# Nanobody replacements against a Cupin 2 conserved barrel domain protein

Target sequence: MTDTDQLATRTERRRLDDLEETPHAHVFDGEPRTVRLELAAGEGVPAHRHPERTIVCHVLKGTLEIRLGDEEYVLEAGELLKFDGRQEIAPEARTDATALLVLAPRADD

Starting nanobody, numbered sequentially: QVQLVESGGALVQPGGSLRLSCAASGFTISKAILRWYRQAPGKEREWVAGMFAIIDEKSYEDSVKGRFTISRDDARNTVYLQMNSLKPEDTAVYYCNVAGKGDYWGQGTQVTVSS

Backbone model:
């Protein structure tokens, strides 16, 4: 064990099923920003952007439709999508759906 | 029922500043998507600034970056837009928008930048 291990931030553990907030629930404090998305069939989130983020969406349950600008992606449980937050993002659940979102800072510079 | 009431719009000279407020009731803003839009006469409504409150992430349209600041006061359930270095092209009706499972709009507040 090195001195850098003693400077590490506190390890966090969460159970997604214990989170109650919808459509978005906060999972961990600080970076990387991690959010649970939970939508009932037919629900969606209005179009929005995350211009400083690269986003990984991992669908855990159900079927989630994600509109990115003019393109549309249908994701089943087990699928991941990585995308640029500068475009308009509009998710909509085709079934009751749960996804994990990791919103990482863009590191392109 | 959800209500959003904008205030703070005024006539100001170029280079001036204004602070817009959007008081929300029936909806808790601390976990919502918060946005400001504007609409000049004869133009489409355009996005100006946003905040994904749950991670405290702010974003701005390029033409207002460095001049406008979105913020919130969770205790007063109010969203703000601080507008500095105002230009005539910032003249518009400014609308507050909040979103979660629903999408809600205020009635707007007029900002006029003129010498």
């Amino acid at each position: 064990m090195t001195d850098t291990d003693q400077l590490a931030t506190r390890t966090e553990r969460r159970r997604l099923d214990d989170l109650e907030e919808t459509p978005h629930a906060h999972v961990f404090d600080g970076e990387p920003r991690t959010v649970r998305l939970e939508l009932a069939a037919g629900e969606g989130v209005p179009a929005h952007r995350h211009p400083e983020r690269t986003i990984v969406c991992h669908v855990l349950k159900g079927t989630l439709e994600i509109r990115l600008g003019d393109e549309e992606y249908v994701l089943e449980a087990g699928e991941l999508l990585k995308f640029d937050g500068r475009q308009e993002i509009a998710p909509e659940a085709r079934t009751d759906a749960t996804a994990l979102l990791v919103l990482a800072p863009r590191a392109d510079d | 029922q959800v209500q959003l009431v904008e205030s703070g719009g005024a006539l100001v000279q170029p280079g001036g500043s204004l602070r817009l407020s959007c008081a929300a009731s029936g909806f808790t803003i601390s976990k919502a998507i918060l946005r400001w839009y504007r609409q000049a006469p004869g133009k489409e409504r355009e996005w100006v600034a946003g905040m994904f409150a749950i991670i405290d992430e702010k974003s701005y349209e390029d033409s207002v970056k460095g001049r406008f600041t979105i913020s919130r006061d969770d205790a007063r359930n109010t969203v703000y837009l601080q507008m500095n270095s105002l230009k005539p092209e910032d003249t518009a009706v400014y609308y507050c928008n909040v979103a979660g499972k629903g999408d809600y709009w205020g009635q707007g507040t007029q900002v006029t930048v003129s010498s």

Every structure and effect on binding here is a computed prediction, not a measurement.

## E57D + D103E

The binder's E57, in CDR2, hydrogen-bonds to target H50 and forms a salt bridge with R53. Its D103, in CDR3, rests on target P46. Does swapping these acids weaken predicted binding?

No, it strengthens it, and this mutant becomes the parent, the design to beat. D57 keeps the salt bridge but leaves H50, while E103 stays on P46. These contacts don't explain the gain.

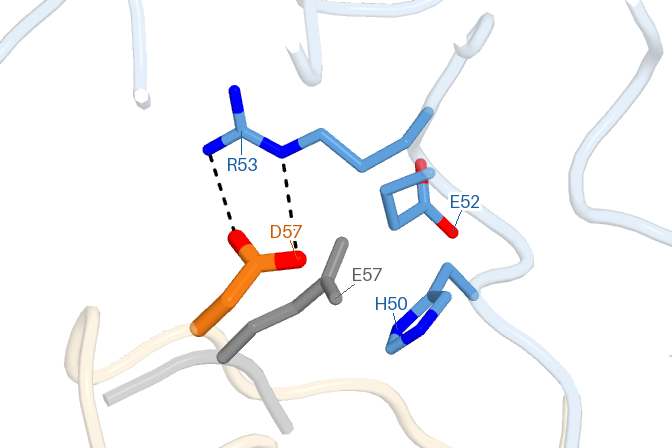
E57D beside target H50, E52 and R53, with the old side chain gray, the new one orange and target residues blue. Only one of the repeated predictions is pictured each time, with dashes for its possible hydrogen bonds; a bond that most other predictions lack is treated as absent in the text.

## G100I

Binder G100, in CDR3, only grazes the target's G44–P46 loop. Does isoleucine here favor or disfavor binding?

Neither, in the prediction, so the parent stays. I100 reaches target P23, apparently to little benefit.

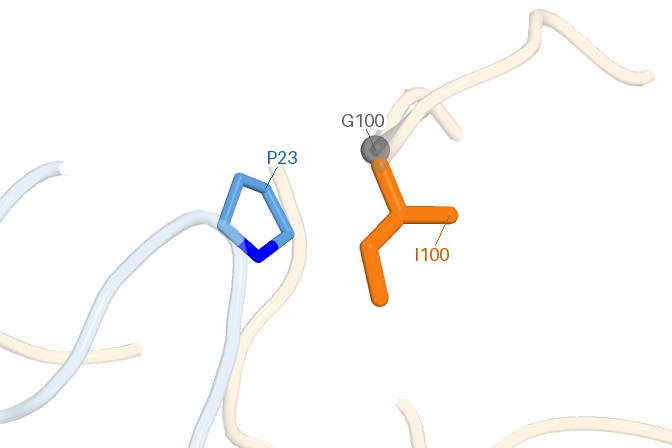
G100I beside target P23.

## F52H + S59Y

In CDR2, F52 sits against target H24, V35, H50 and L103, and S59 against target P51. Would this mutant outcompete the parent?

No, it is predicted to lose. Y59 adds a hydrogen bond to the backbone of target R49, but H52 gives up V35 and L103. The lost nonpolar contact may outweigh the new bond.

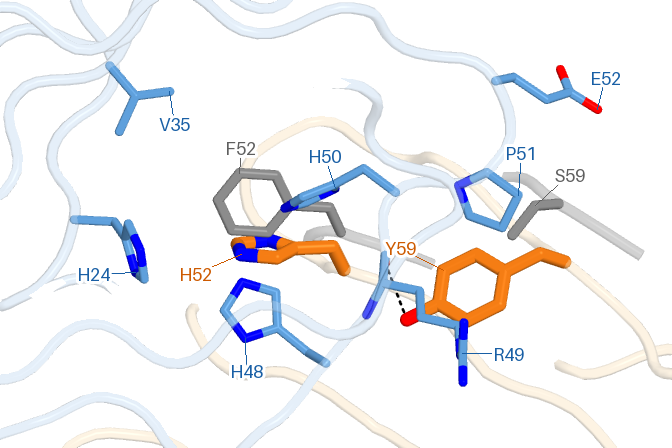
F52H + S59Y with target H24, V35 and H48 through E52.

## K101R + E103M

Binder K101 touches target P23 and pairs with E43, while binder E103 lies on target P46. Do these replacements loosen the predicted grip?

Yes, and the parent stays. R101 keeps the salt bridge but loses its packing against P23 and E43, and M103 still meets P46. Either replacement could be responsible.

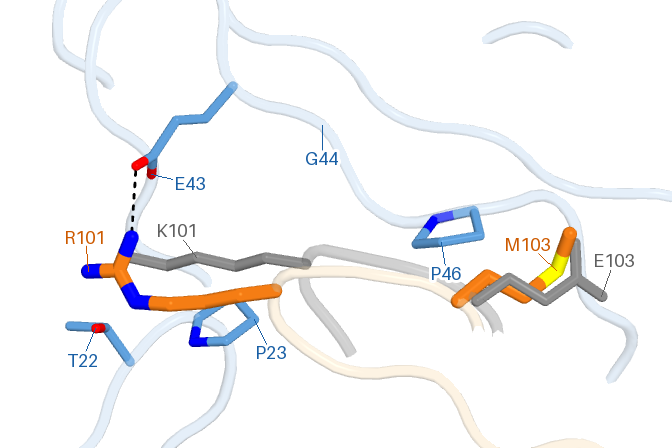
K101R + E103M near target T22, P23, E43, G44 and P46.

## I33V + I54Y + D57G

I33, in CDR1, contacts target H48. In CDR2, I54 lies along the target's H24–H26 strand and D57 pairs with target R53. Does this combination help or hurt binding?

It hurts predicted binding badly, leaving no reliable bound structure. Removing the acid facing R53 is one plausible cause, though the three replacements can't be separated.

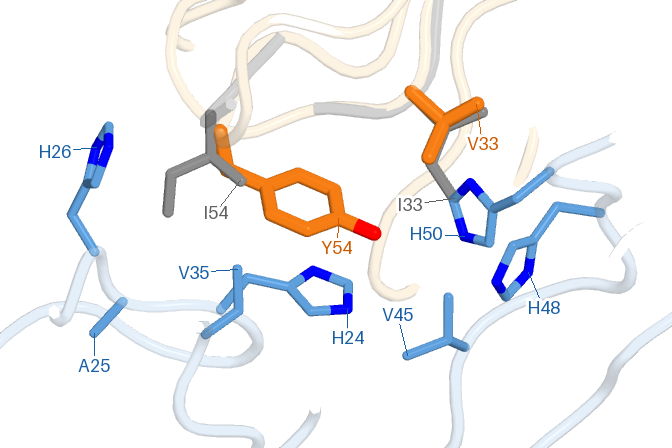
I54Y and I33V overlaid on the parent's pose, near target H24–H26, V35 and H48.

## E103W

Binder E103 leans on target P46. Would a mutant with tryptophan here beat the parent to the target?

No, it is predicted to lose heavily and cannot be placed with confidence. Aromatic rings often stack well on proline, but this one may be too bulky, or the lost charge may matter.

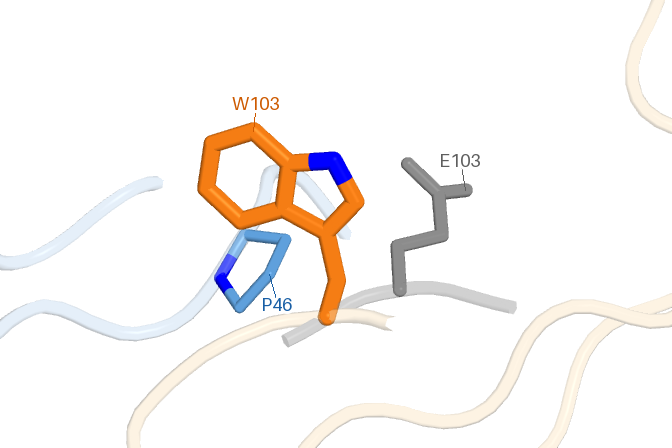
E103W beside target P46.

## F52M + K58I + G102R

Binder F52 contacts target H24, V35, H50 and L103. K58 in CDR2 and G102 in CDR3 merely brush target E52 and P46, respectively. Is this mutant less sticky?

No, it is predicted to be stickier and becomes the parent. M52 keeps H24 and H50, while I58 and R102 remain peripheral. Nearby, binder I54 reaches target E21, I55 reaches target V35, and D57 hydrogen-bonds to target H50. Flexible methionine may let CDR2 settle closer, but no replacement earns the credit alone.

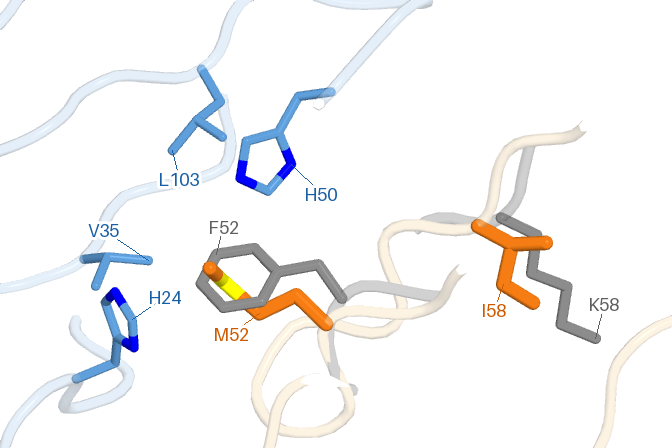
F52M and K58I with target H24, V35, H50 and L103.

## I29V + G100I

I29, in CDR1, makes no consistent contact, and binder G100 skims target P23 and G44–P46. Does the pair favor or disfavor binding?

It favors predicted binding, and both replacements carry forward. V29 stays off the interface, I100 meets P23, and binder K101 loses contact with target T22. Since G100I alone made no clear difference earlier, the gain may depend on V29 or on the changed parent.

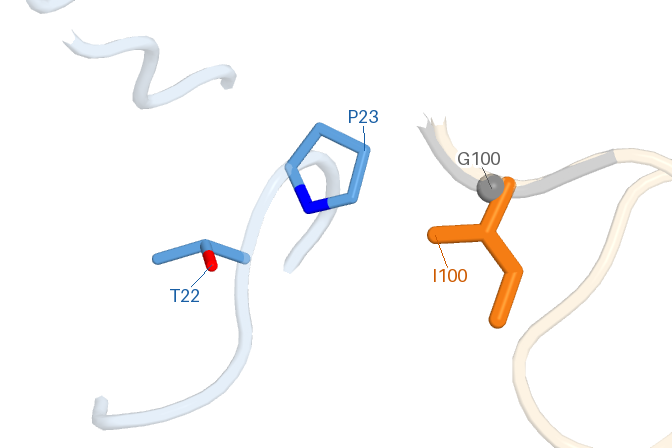
G100I beside target T22 and P23.

## I54L + I55L + D57G

In CDR2, I54 touches target H24 and A25. I55 nestles among target R33, V35 and L103, with a backbone hydrogen bond to R33, and D57 holds target H50 and R53. Would this mutant outcompete the parent?

No, it is expected to fall far behind, and its placement is uncertain. Glycine removes the salt bridge and may loosen the loop, while the leucines branch differently and may fit poorly.

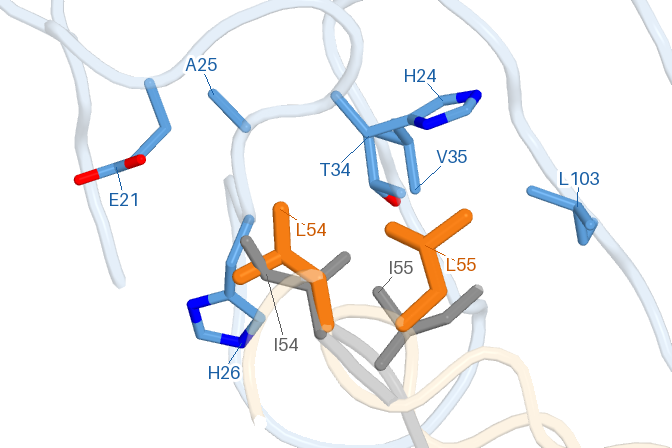
I54L and I55L overlaid on the parent's pose, near target H24–H26, V35 and L103.

## M52L + I55Q

Binder M52 lies against target H24 and H50, and I55 against target R33, V35 and L103. Do these replacements weaken predicted binding?

Yes, sharply, and no dependable pose emerges. A polar amide probably suits the greasy V35 and L103 patch poorly, though M52L may contribute.

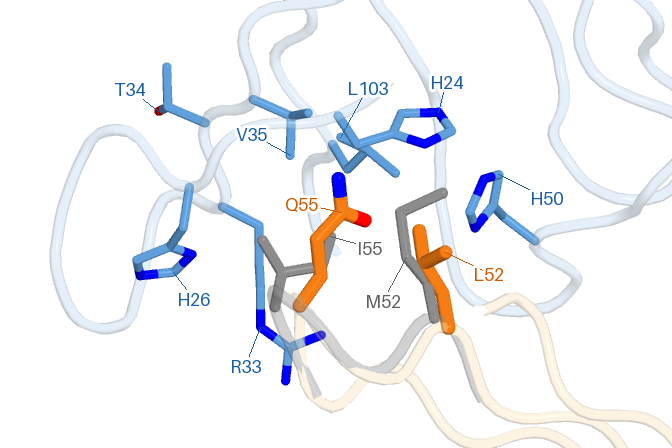
M52L + I55Q near target H24, R33, V35, H50 and L103.

## K101R

Binder K101 rests against target P23 and E43, forming a salt bridge with the latter. Does arginine alone help or hinder binding?

It helps, by the prediction, and joins the parent. R101 keeps those contacts and adds packing and a hydrogen bond with target T22, probably thanks to its broader charged group. The earlier setback with K101R may therefore reflect E103M or the different parent.

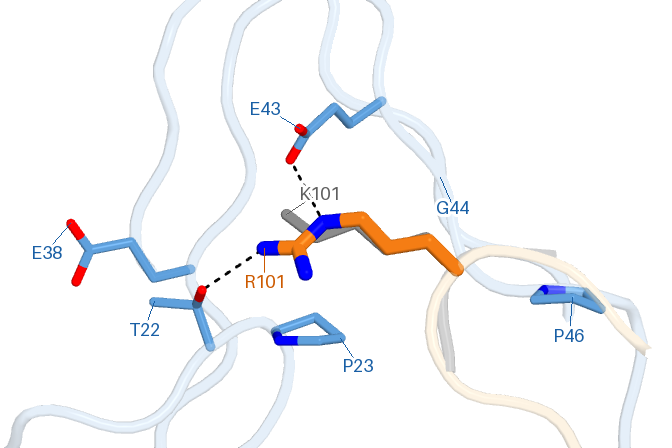
K101R near target T22, P23, E38 and E43.

## K31H + I100L + R101L

K31, in CDR1, forms a salt bridge with target E21. In CDR3, I100 touches target P23, and R101 engages target T22, P23 and E43. Would this mutant win out over the parent?

Plausibly not: they look evenly matched in the prediction, so the parent stays. H31 hydrogen-bonds to E21, both leucines touch P23, and L101 also meets E43. Both salt bridges are gone, suggesting that other contacts can stand in for charge here.

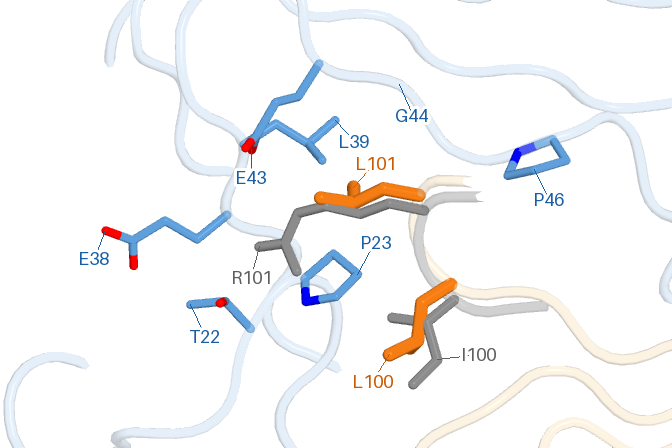
I100L and R101L near target T22, P23 and E43.

## D57T

Binder D57 hydrogen-bonds to target H50 and pairs with R53. Does threonine make the binder less sticky?

Yes, far less in the prediction, with no trustworthy bound structure. Threonine is similar in size but uncharged and branched, so this lone replacement suggests that the acid facing R53 matters greatly.

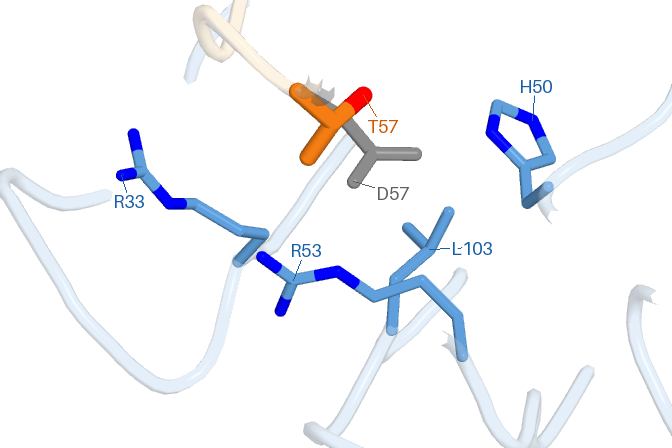
D57T with target R33, H50, R53 and L103.

## I55S + D56Y

Binder I55 fills the space by target R33, V35 and L103, while its neighbor D56 hardly reaches R33. Does this pair favor or disfavor binding?

It strongly disfavors predicted binding. S55 retains only the backbone hydrogen bond. Y56 gains contact with target R33 and a hydrogen bond to H26, but binder M52 leaves target H24, and I54 trades target A25 and H26 for H50. The new contacts apparently cannot repay the lost packing.

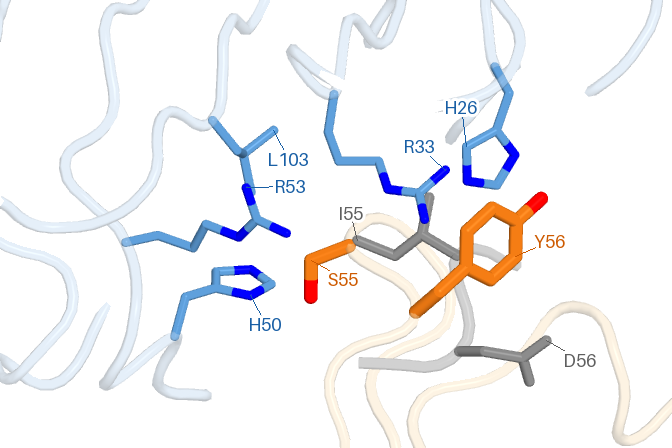
I55S + D56Y near target H26, R33 and L103, with the parent overlaid on the mutant's pose.

## M52Q + R102H + E103Y

Binder M52 contacts target H24 and H50. In CDR3, E103 rests on target P46, which R102 only grazes. Would this mutant outcompete the parent?

No, it is predicted to lose by a wide margin. The binder shifts: Q52 hydrogen-bonds to target H26, and Y103 bonds to target H24 while touching P23, V45 and P46. Binder K31 loses target E21, and I33 moves off target H48. The new contacts seem to come at the expense of the original fit.

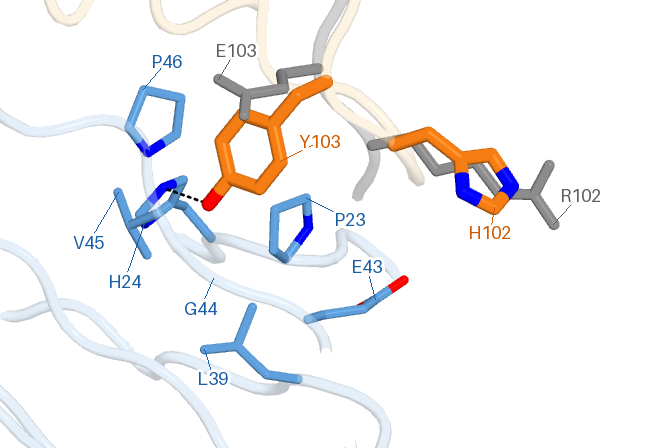
R102H and E103Y near target P23, H24 and E43–P46, with the parent overlaid on the mutant's pose.

## I54Y + I55L

Binder I54 follows target H24–H26, and I55 contacts target R33, V35 and L103. Do these replacements loosen the predicted grip?

Yes, greatly. Y54 keeps H24 but trades A25 and H26 for V35, and L55 loses R33, including the backbone hydrogen bond. With D57 intact this time, the result suggests that side-chain shape matters in its own right.

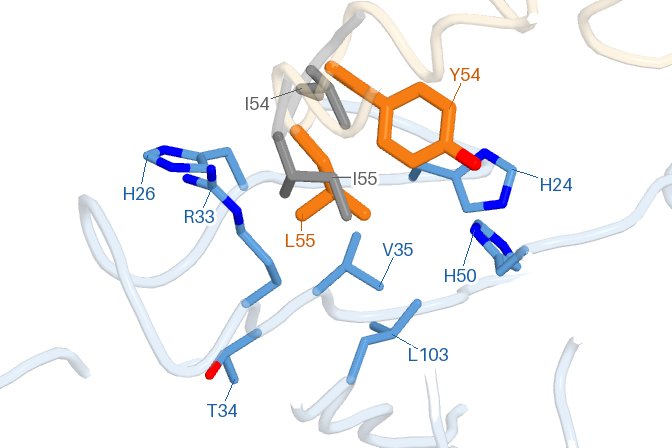
I54Y + I55L near target H24, H26, R33, V35 and L103.

## What the predictions favor

The best design carries I29V + F52M + E57D + K58I + G100I + K101R + G102R + D103E and is predicted to bind far better than the starting nanobody.

Its sequence: QVQLVESGGALVQPGGSLRLSCAASGFTVSKAILRWYRQAPGKEREWVAGMMAIIDDISYEDSVKGRFTISRDDARNTVYLQMNSLKPEDTAVYYCNVAIRREYWGQGTQVTVSS

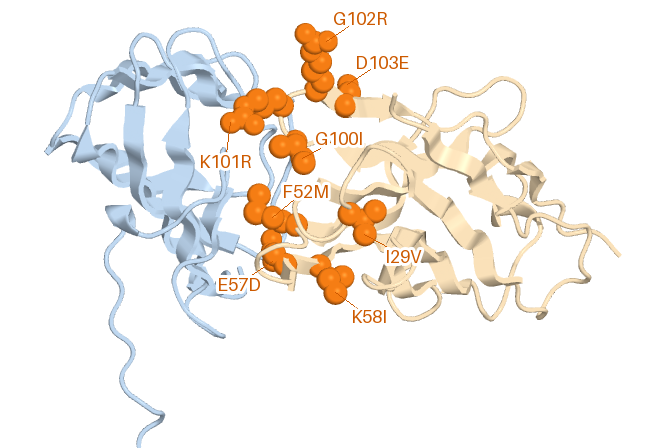
The final complex, with the target pale blue, the binder pale orange and side chains that differ from the start as orange spheres.

CDR2 appears to carry the interface. The predictions favor an acid at binder position 57, facing target H50 and R53. They also favor isoleucines at 54, along target H24–H26, and at 55, against target R33, V35 and L103. Position 52 seems to suit methionine or phenylalanine, although 52, 54 and 55 change only alongside other replacements.

In CDR3, the favored design places isoleucine at 100 against target P23, arginine at 101 by target T22 and E43, and glutamate at 103 on target P46. The positive charges at binder 31 and 101 look negotiable.

The predictions argue against removing the acid at 57, putting polar side chains at 52 or 55, and introducing bulky aromatics at 54 or 103. Even leucine is a doubtful substitute for isoleucine in CDR2.